# Fitting a minibinder to human FAM72A

The site on human FAM72A poses a mixed chemical problem. Leucine, valine, proline and phenylalanine side chains offer nonpolar surface, while loops carry acidic groups that are costly to take out of water. A binder has to cover the first without leaving the second buried and unpaired.

Target sequence: MSTNICSFKDRCVSILCCKFCKQVLSSRGMKAVLLADTEIDLFSTDIPPTNAVDFTGRCYFTKICKCKLKDIACLKCGNIVGYHVIVPCSSCLLSCNNGHFWMFHSQAVYDINRLDSTGVNVLLWGNLPEIEESTDEDVLNISAEECIR

Starting minibinder, 85 residues: GNPIMQLIGKLFAKAGIDEKAFARLEKLFKQLEASKDEKERRAIARQMRSEIDKIIAGLDERRRKYRKLRMVLRAFEYLYLEDLQ

All structures and binding outcomes here come from computational prediction, and none is measured. Each candidate is built on and compared with the parent, the best design so far. Substitutions are always in the binder.

## Candidate 1: Ala75→Trp

Ala75 sits in helix 4, and its contacts are unknown because the starting design has no reliable placement on the target. Our model suggests that tryptophan hinders recognition. The candidate cannot be placed reliably either, so no contact explains the loss. The parent stays.

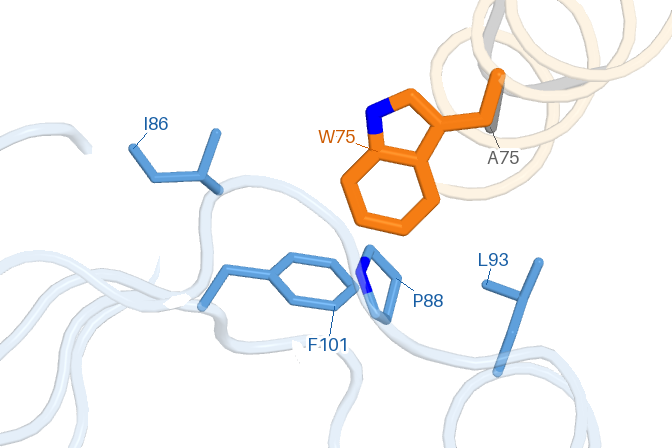
Ala75→Trp near target Ile86, Pro88, Leu93 and Phe101, with the parent overlaid on the new pose, the old side chain gray, the new one orange and target residues blue. The close-ups each come from a single predicted structure, whose polar contacts are dashed; the discussion ignores those that don't recur across predictions.

## Candidate 2: Arg63→Met/Ala75→Glu/Tyr78→Leu

Loop residue Arg63 loses its charge, while helix 4 gains an acid and loses an aromatic ring. None of the old residues has a known partner. The set renders the binder less sticky in the prediction. Its position remains uncertain, no single cause can be identified, and the set is dropped.

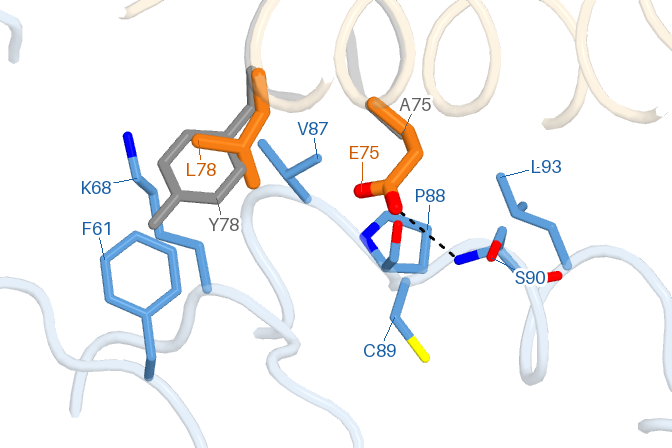
Ala75→Glu/Tyr78→Leu, parent overlaid, near target Phe61, Val87, Pro88 and Leu93.

## Candidate 3: Lys68→Gln/Tyr78→Phe

Two helix 4 residues with undefined contacts give up a charge and a hydroxyl, respectively. With these substitutions, the binder is predicted to bind about as tightly. There is still no dependable geometry to interpret, and the parent is kept.

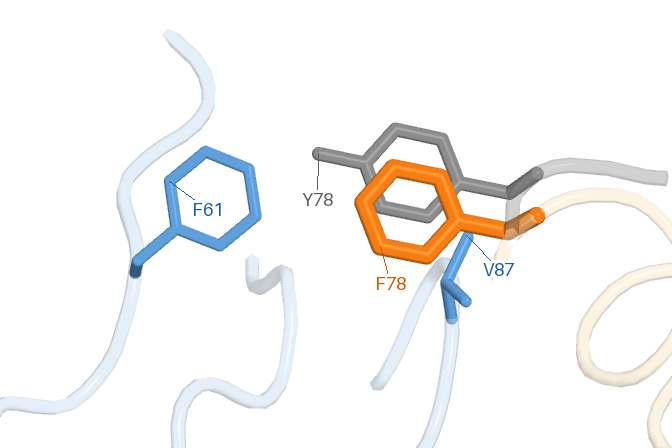
Tyr78→Phe beside target Phe61 and Val87.

## Candidate 4: Lys14→Arg/Arg64→Phe

Position 14 in helix 1 stays positive, while position 64 in helix 4 turns aromatic. Neither has assignable contacts in the parent. In silico, the pair should lower affinity. The complex remains too uncertain to say why, and neither substitution is retained.

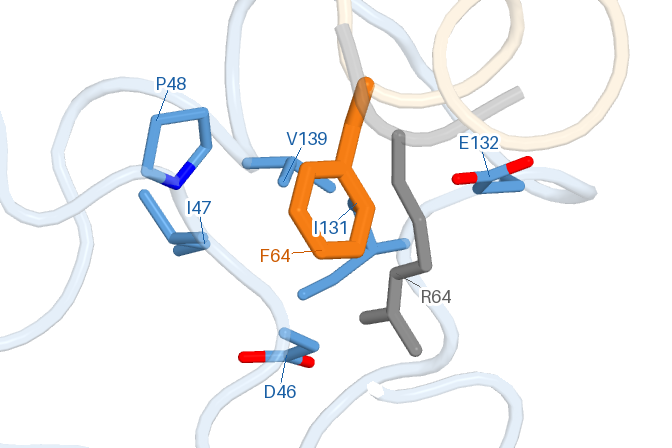
Arg64→Phe, parent overlaid, near target Asp46, Ile47, Pro48 and Ile131.

## Candidate 5: Lys14→Leu/Leu79→Thr

Helix 1 gains a nonpolar side chain and helix 4 loses one, again at positions without known partners. Our model suggests that this hinders recognition. No trustworthy pose emerges to explain it, so the starting design remains the parent.

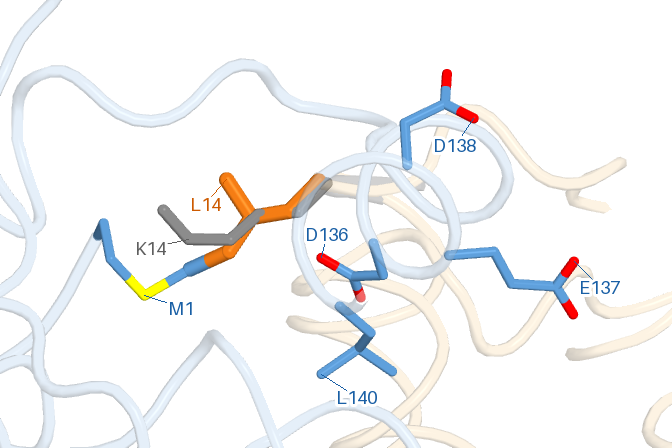
Lys14→Leu near target Asp136, Glu137, Asp138 and Leu140.

## Candidate 6: Val72→Ala/Arg74→Leu/Asp83→Pro

In helix 4, Val72 shrinks and Arg74 turns nonpolar, while Asp83 in the terminal loop becomes proline. Their earlier contacts are undefined. Together, the substitutions render the modelled binder stickier, and it becomes the parent.

A credible pose now appears. Ala72 rests against target Leu93, Leu74 grazes target Val87, and Pro83 has no lasting partner. A small side chain and an uncharged neighbour may let helix 4 approach this nonpolar patch, though the three contributions cannot be separated.

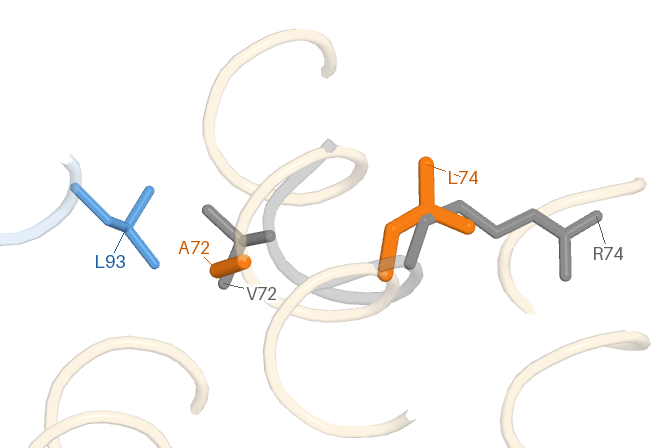
Val72→Ala/Arg74→Leu with target Leu93.

## Candidate 7: Lys10→Arg/Lys65→Tyr

Neither Lys10 in helix 1 nor Lys65 in helix 4 touches the target consistently. With both replaced, the binder is predicted to bind slightly more tightly, and the pair is carried forward.

The new residues find no steady partners either. Binder Arg63 loses its salt bridge to target Glu130, and binder Arg64 leaves target Phe8, so the contacts do not explain the small gain.

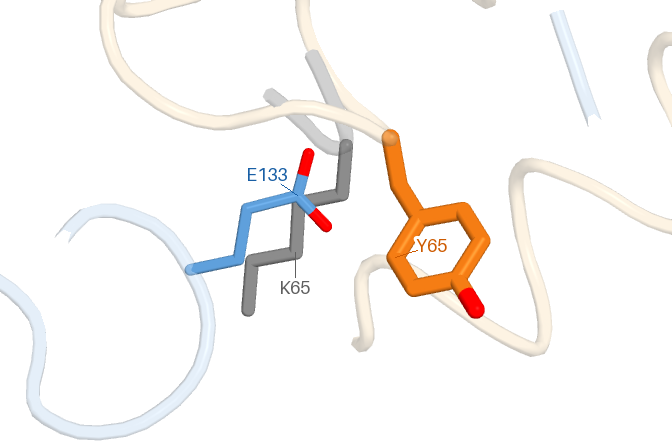
Lys65→Tyr, parent overlaid, near target Glu133.

## Candidate 8: Lys68→Tyr/Leu79→Asn

On helix 4, Lys68 brushes target Leu93 and Leu79 lies against target Ser90. In silico, the substitutions should leave affinity about the same, and the parent stays.

In a shifted pose, Tyr68 meets target Ile5, Gly99 and Phe101, while Asn79 touches target Cys89 and hydrogen-bonds to Ser90. Helix 1 also gains contacts, but binder Arg67 and Ala72 lose their packing against target Asp46 and Leu93. Gains and losses may cancel.

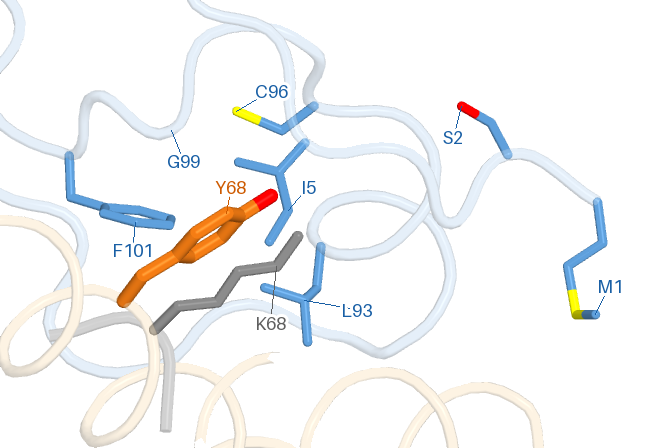
Lys68→Tyr among target Ile5, Leu93, Gly99 and Phe101.

## Candidate 9: Ile4→Val

Ile4 in helix 1 contacts target Ser90 and Leu93, and valine is one carbon smaller. Our model suggests that the substitution has little effect on recognition, so it is not kept.

Val4 holds only Leu93. The pose moves, bringing binder Leu7 to target Glu146 and binder Arg10 into a salt bridge with target Glu145, which perhaps compensates.

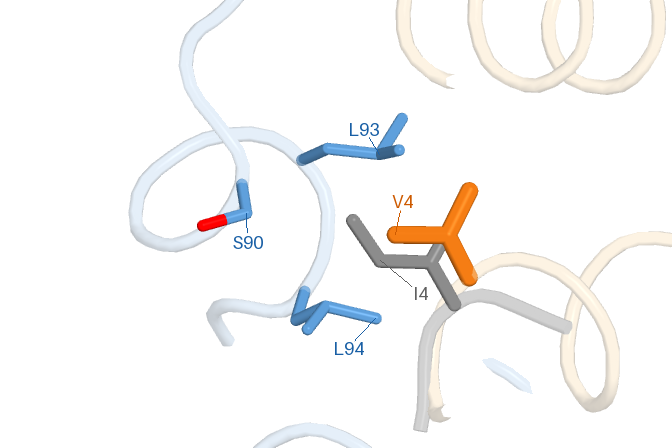
Ile4→Val beside target Ser90, Leu93 and Leu94.

## Candidate 10: Lys27→Arg/Lys68→Arg

Lys27 in helix 2 has no steady partner, and Lys68 only skims target Leu93. The two arginines leave the modelled binder about as sticky as the parent, which is retained.

Arg27 stays unengaged, while Arg68 hydrogen-bonds to target Asn97, including its backbone. As the binder shifts, its Pro3 and Leu79 leave target Leu94 and Ser90. New polar contacts seem merely to replace lost packing.

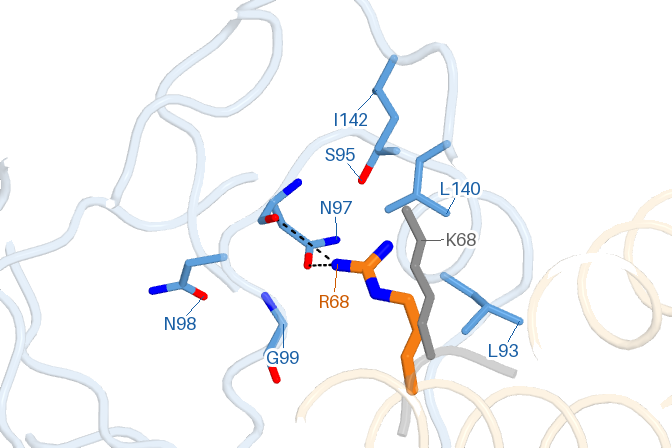
Lys68→Arg near target Leu93, Asn97, Asn98 and Gly99.

## Candidate 11: Ile4→Val/Gln6→Ala/Gln31→Arg

Ile4 touches target Ser90 and Leu93, whereas Gln6 in helix 1 and Gln31 in helix 2 have no regular partners. With this set, the binder is expected to bind less tightly, and the parent stays.

Val4 meets target Leu93 and Leu94, and the other two remain unengaged. Binder Arg67 loses its salt bridge to target Asp46, and binder Tyr78 leaves target Val87. These indirect losses may explain the decline.

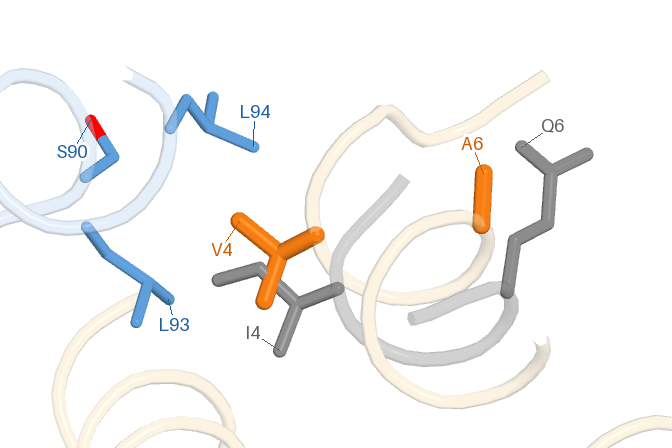
Ile4→Val/Gln6→Ala with target Ser90, Leu93 and Leu94.

## Candidate 12: Arg64→Asp/Arg70→Ser/Met71→Ile

Along helix 4, Arg64 forms a salt bridge with target Glu130, Arg70 has no steady partner, and Met71 lies against target Pro88 and Phe101. In silico, the set should lower affinity sharply, and it is discarded.

The binder can no longer be placed reliably. Aspartate could repel Glu130, and branched isoleucine may fit poorly where flexible methionine lay, but neither effect is isolated.

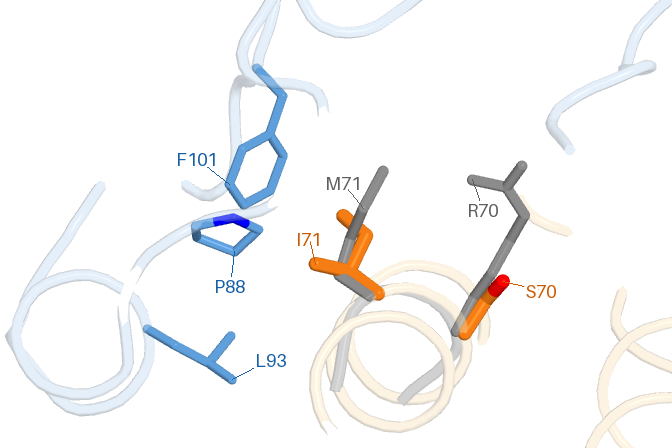
Arg70→Ser/Met71→Ile, parent overlaid, near target Pro88, Leu93 and Phe101.

## Candidate 13: Arg67→Tyr

Arg67 in helix 4 holds target Asp46 through packing, a salt bridge and a hydrogen bond to its backbone. Our model suggests that tyrosine hinders recognition, so arginine stays.

Tyr67 settles against target Ile47 and Pro48, the pose shifts, and binder Tyr78 leaves target Phe61. A neutral ring probably cannot make up for the lost charge pairing, even with contacts gained elsewhere.

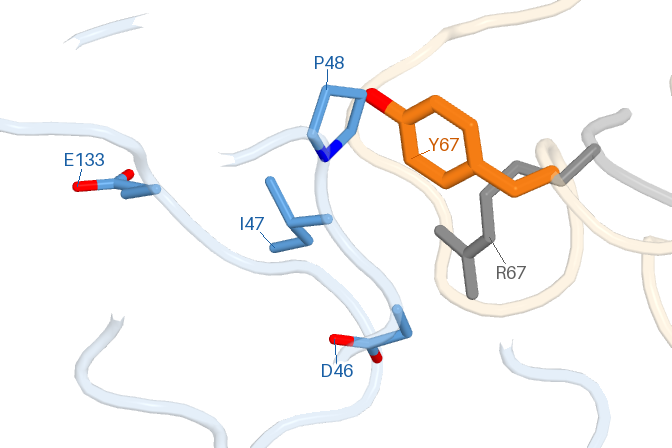
Arg67→Tyr near target Asp46, Ile47, Pro48 and Glu133.

## Candidate 14: Arg64→His

Arg64, at the start of helix 4, forms a salt bridge with target Glu130. Histidine renders the binder stickier in the prediction and is carried forward.

In an adjusted pose, His64 lies against Glu130 and hydrogen-bonds to it through the binder's backbone. The compact, polar ring may let this end of the helix sit better against the target loop than the long arginine does.

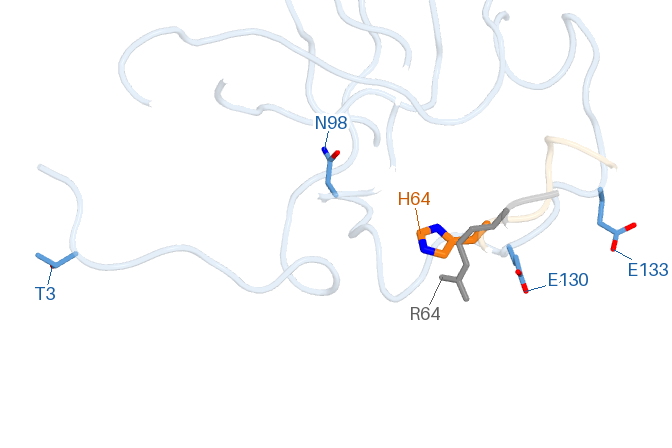
Arg64→His near target Thr3, Asn98, Glu130 and Glu133.

## Candidate 15: Ile4→Val/Asp60→Ser/His64→Arg

Ile4 contacts target Ser90 and Leu93, loop residue Asp60 has no steady partner, and His64 holds target Glu130. With these substitutions, the binder is predicted to bind far less tightly. The parent stays.

Val4 keeps both partners and Ser60 hydrogen-bonds to target Glu132, but Arg64 moves to target Phe8. The shifted binder also loses Arg67's packing against target Asp46. Removing histidine plausibly contributes, given candidate 14, but may not explain the whole drop.

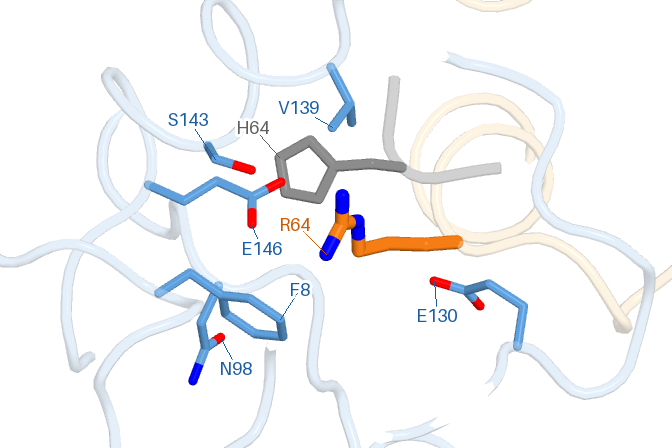
His64→Arg near target Phe8, Asn98 and Glu130.

## Candidate 16: Lys27→Arg/Met48→Ile

Lys27 in helix 2 and Met48 in helix 3 make no lasting target contact. In silico, the pair should lower affinity, and it is dropped.

Neither new residue engages the target, yet binder Pro3 and Ile4 lose target Leu94 and Ser90. Altered packing within the binder might reach helix 1, though the contacts establish no cause.

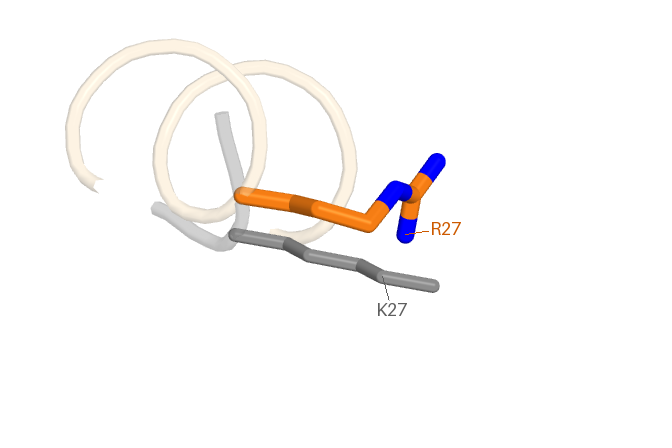
Lys27→Arg, with no target residue close enough to draw.

## Candidate 17: Met71→Leu/Ala75→Phe

Met71 and Ala75, a helical turn apart, both touch target Pro88, and Met71 also reaches target Phe101. Our model suggests that the pair severely hinders recognition, so the parent is kept.

No dependable pose survives. Both replacements are nonpolar, which points to shape: a branched leucine or a bulky ring may hold helix 4 off the surface.

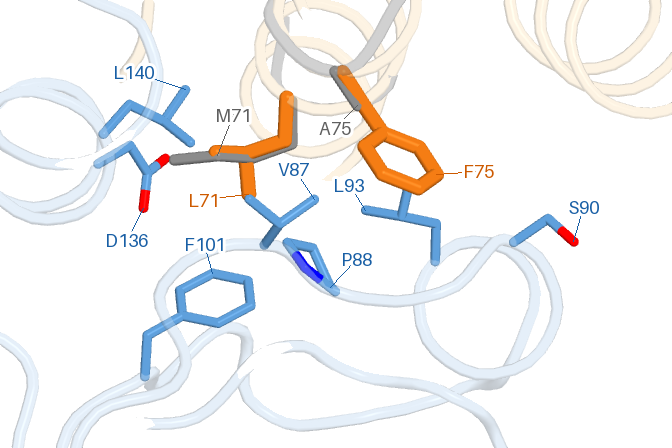
Met71→Leu/Ala75→Phe, parent overlaid, near target Val87, Pro88, Leu93 and Phe101.

## Candidate 18: Ile4→Thr/Ala72→Val

Ile4 and Ala72 share target Leu93, with Ile4 also touching target Ser90. The substitutions render the modelled binder far less sticky and are discarded.

Its placement becomes uncertain, as in every earlier design carrying Val72. Valine may crowd Leu93, although polar threonine could also weaken the same patch.

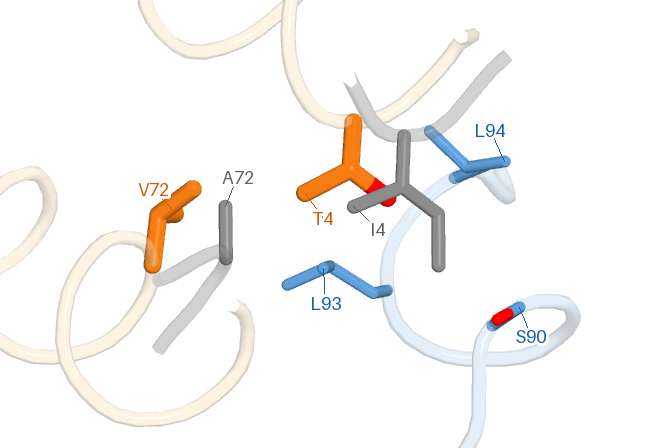
Ile4→Thr/Ala72→Val beside target Ser90, Leu93 and Leu94.

## Candidate 19: Ile4→Val/Leu79→Glu

Ile4 and Leu79 both rest against target Ser90, and Ile4 also contacts target Leu93. With this pair, the binder is predicted to bind more tightly, and it becomes the parent.

Val4 keeps Ser90, while Glu79 hydrogen-bonds to it. Valine alone makes little difference in an earlier parent, which hints that the carboxylate's pairing with serine helps. Asn79 also bonds to Ser90 in candidate 8 without a net gain, so reach, charge or the accompanying substitution may matter.

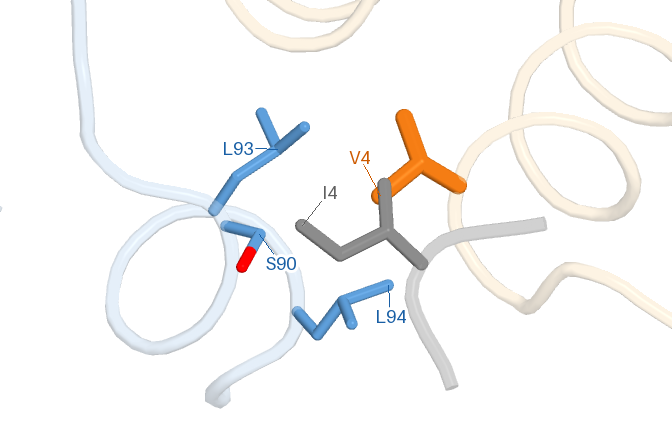
Ile4→Val with target Ser90, Leu93 and Leu94.

## The resulting design

Candidate 19 is the best overall, carrying Ile4→Val/Lys10→Arg/Arg64→His/Lys65→Tyr/Val72→Ala/Arg74→Leu/Leu79→Glu/Asp83→Pro. It is predicted to bind far better than the starting design, with moderate confidence in its interface.

Final sequence: GNPVMQLIGRLFAKAGIDEKAFARLEKLFKQLEASKDEKERRAIARQMRSEIDKIIAGLDERRHYYRKLRMALLAFEYEYLEPLQ

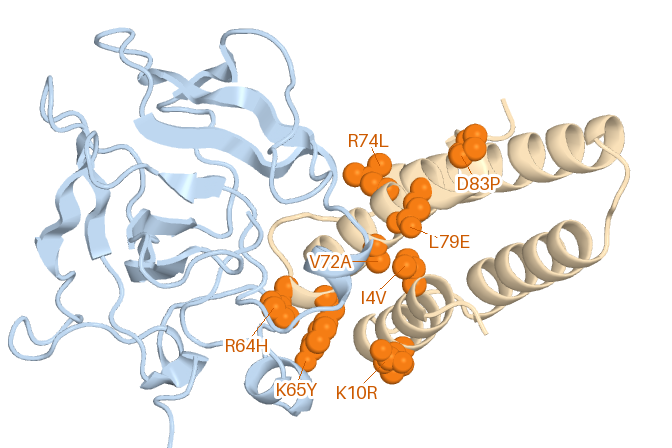
The final complex, with the target pale blue, the binder pale orange and side chains that differ from the start as orange spheres.

## What FAM72A wants from a binder

The predictions favor a close-fitting, largely nonpolar face on helix 4. Flexible Met71 covers target Pro88 and Phe101, and small Ala72 and Ala75 meet target Leu93 and Pro88. Binder Leu74 and Tyr78 share target Val87, with the aromatic ring also reaching target Phe61. Helix 1 extends this face, laying Pro3, Val4 and Leu7 against target Ser90, Leu93 and Leu94.

Around that patch, they favor specific polar partners: positive Arg67 for target Asp46 and, alongside Val4, hydrogen-bonding Glu79 for target Ser90. Binder Lys14 and Tyr65 meet target Asp136, while binder Glu61 touches target Pro48 and binder Arg62 touches target Ile47 and Ile131. Histidine is preferred to arginine at binder position 64, although its contact with target Glu130 is not among those of the final interface.

The predictions argue against trading the binder's Arg67 charge for a ring, and against combinations that enlarge its alanines at 72 or 75 or put a branched side chain at 71. They also give no reason to chase new contacts for their own sake, since these often come with a shifted pose that gives up existing ones.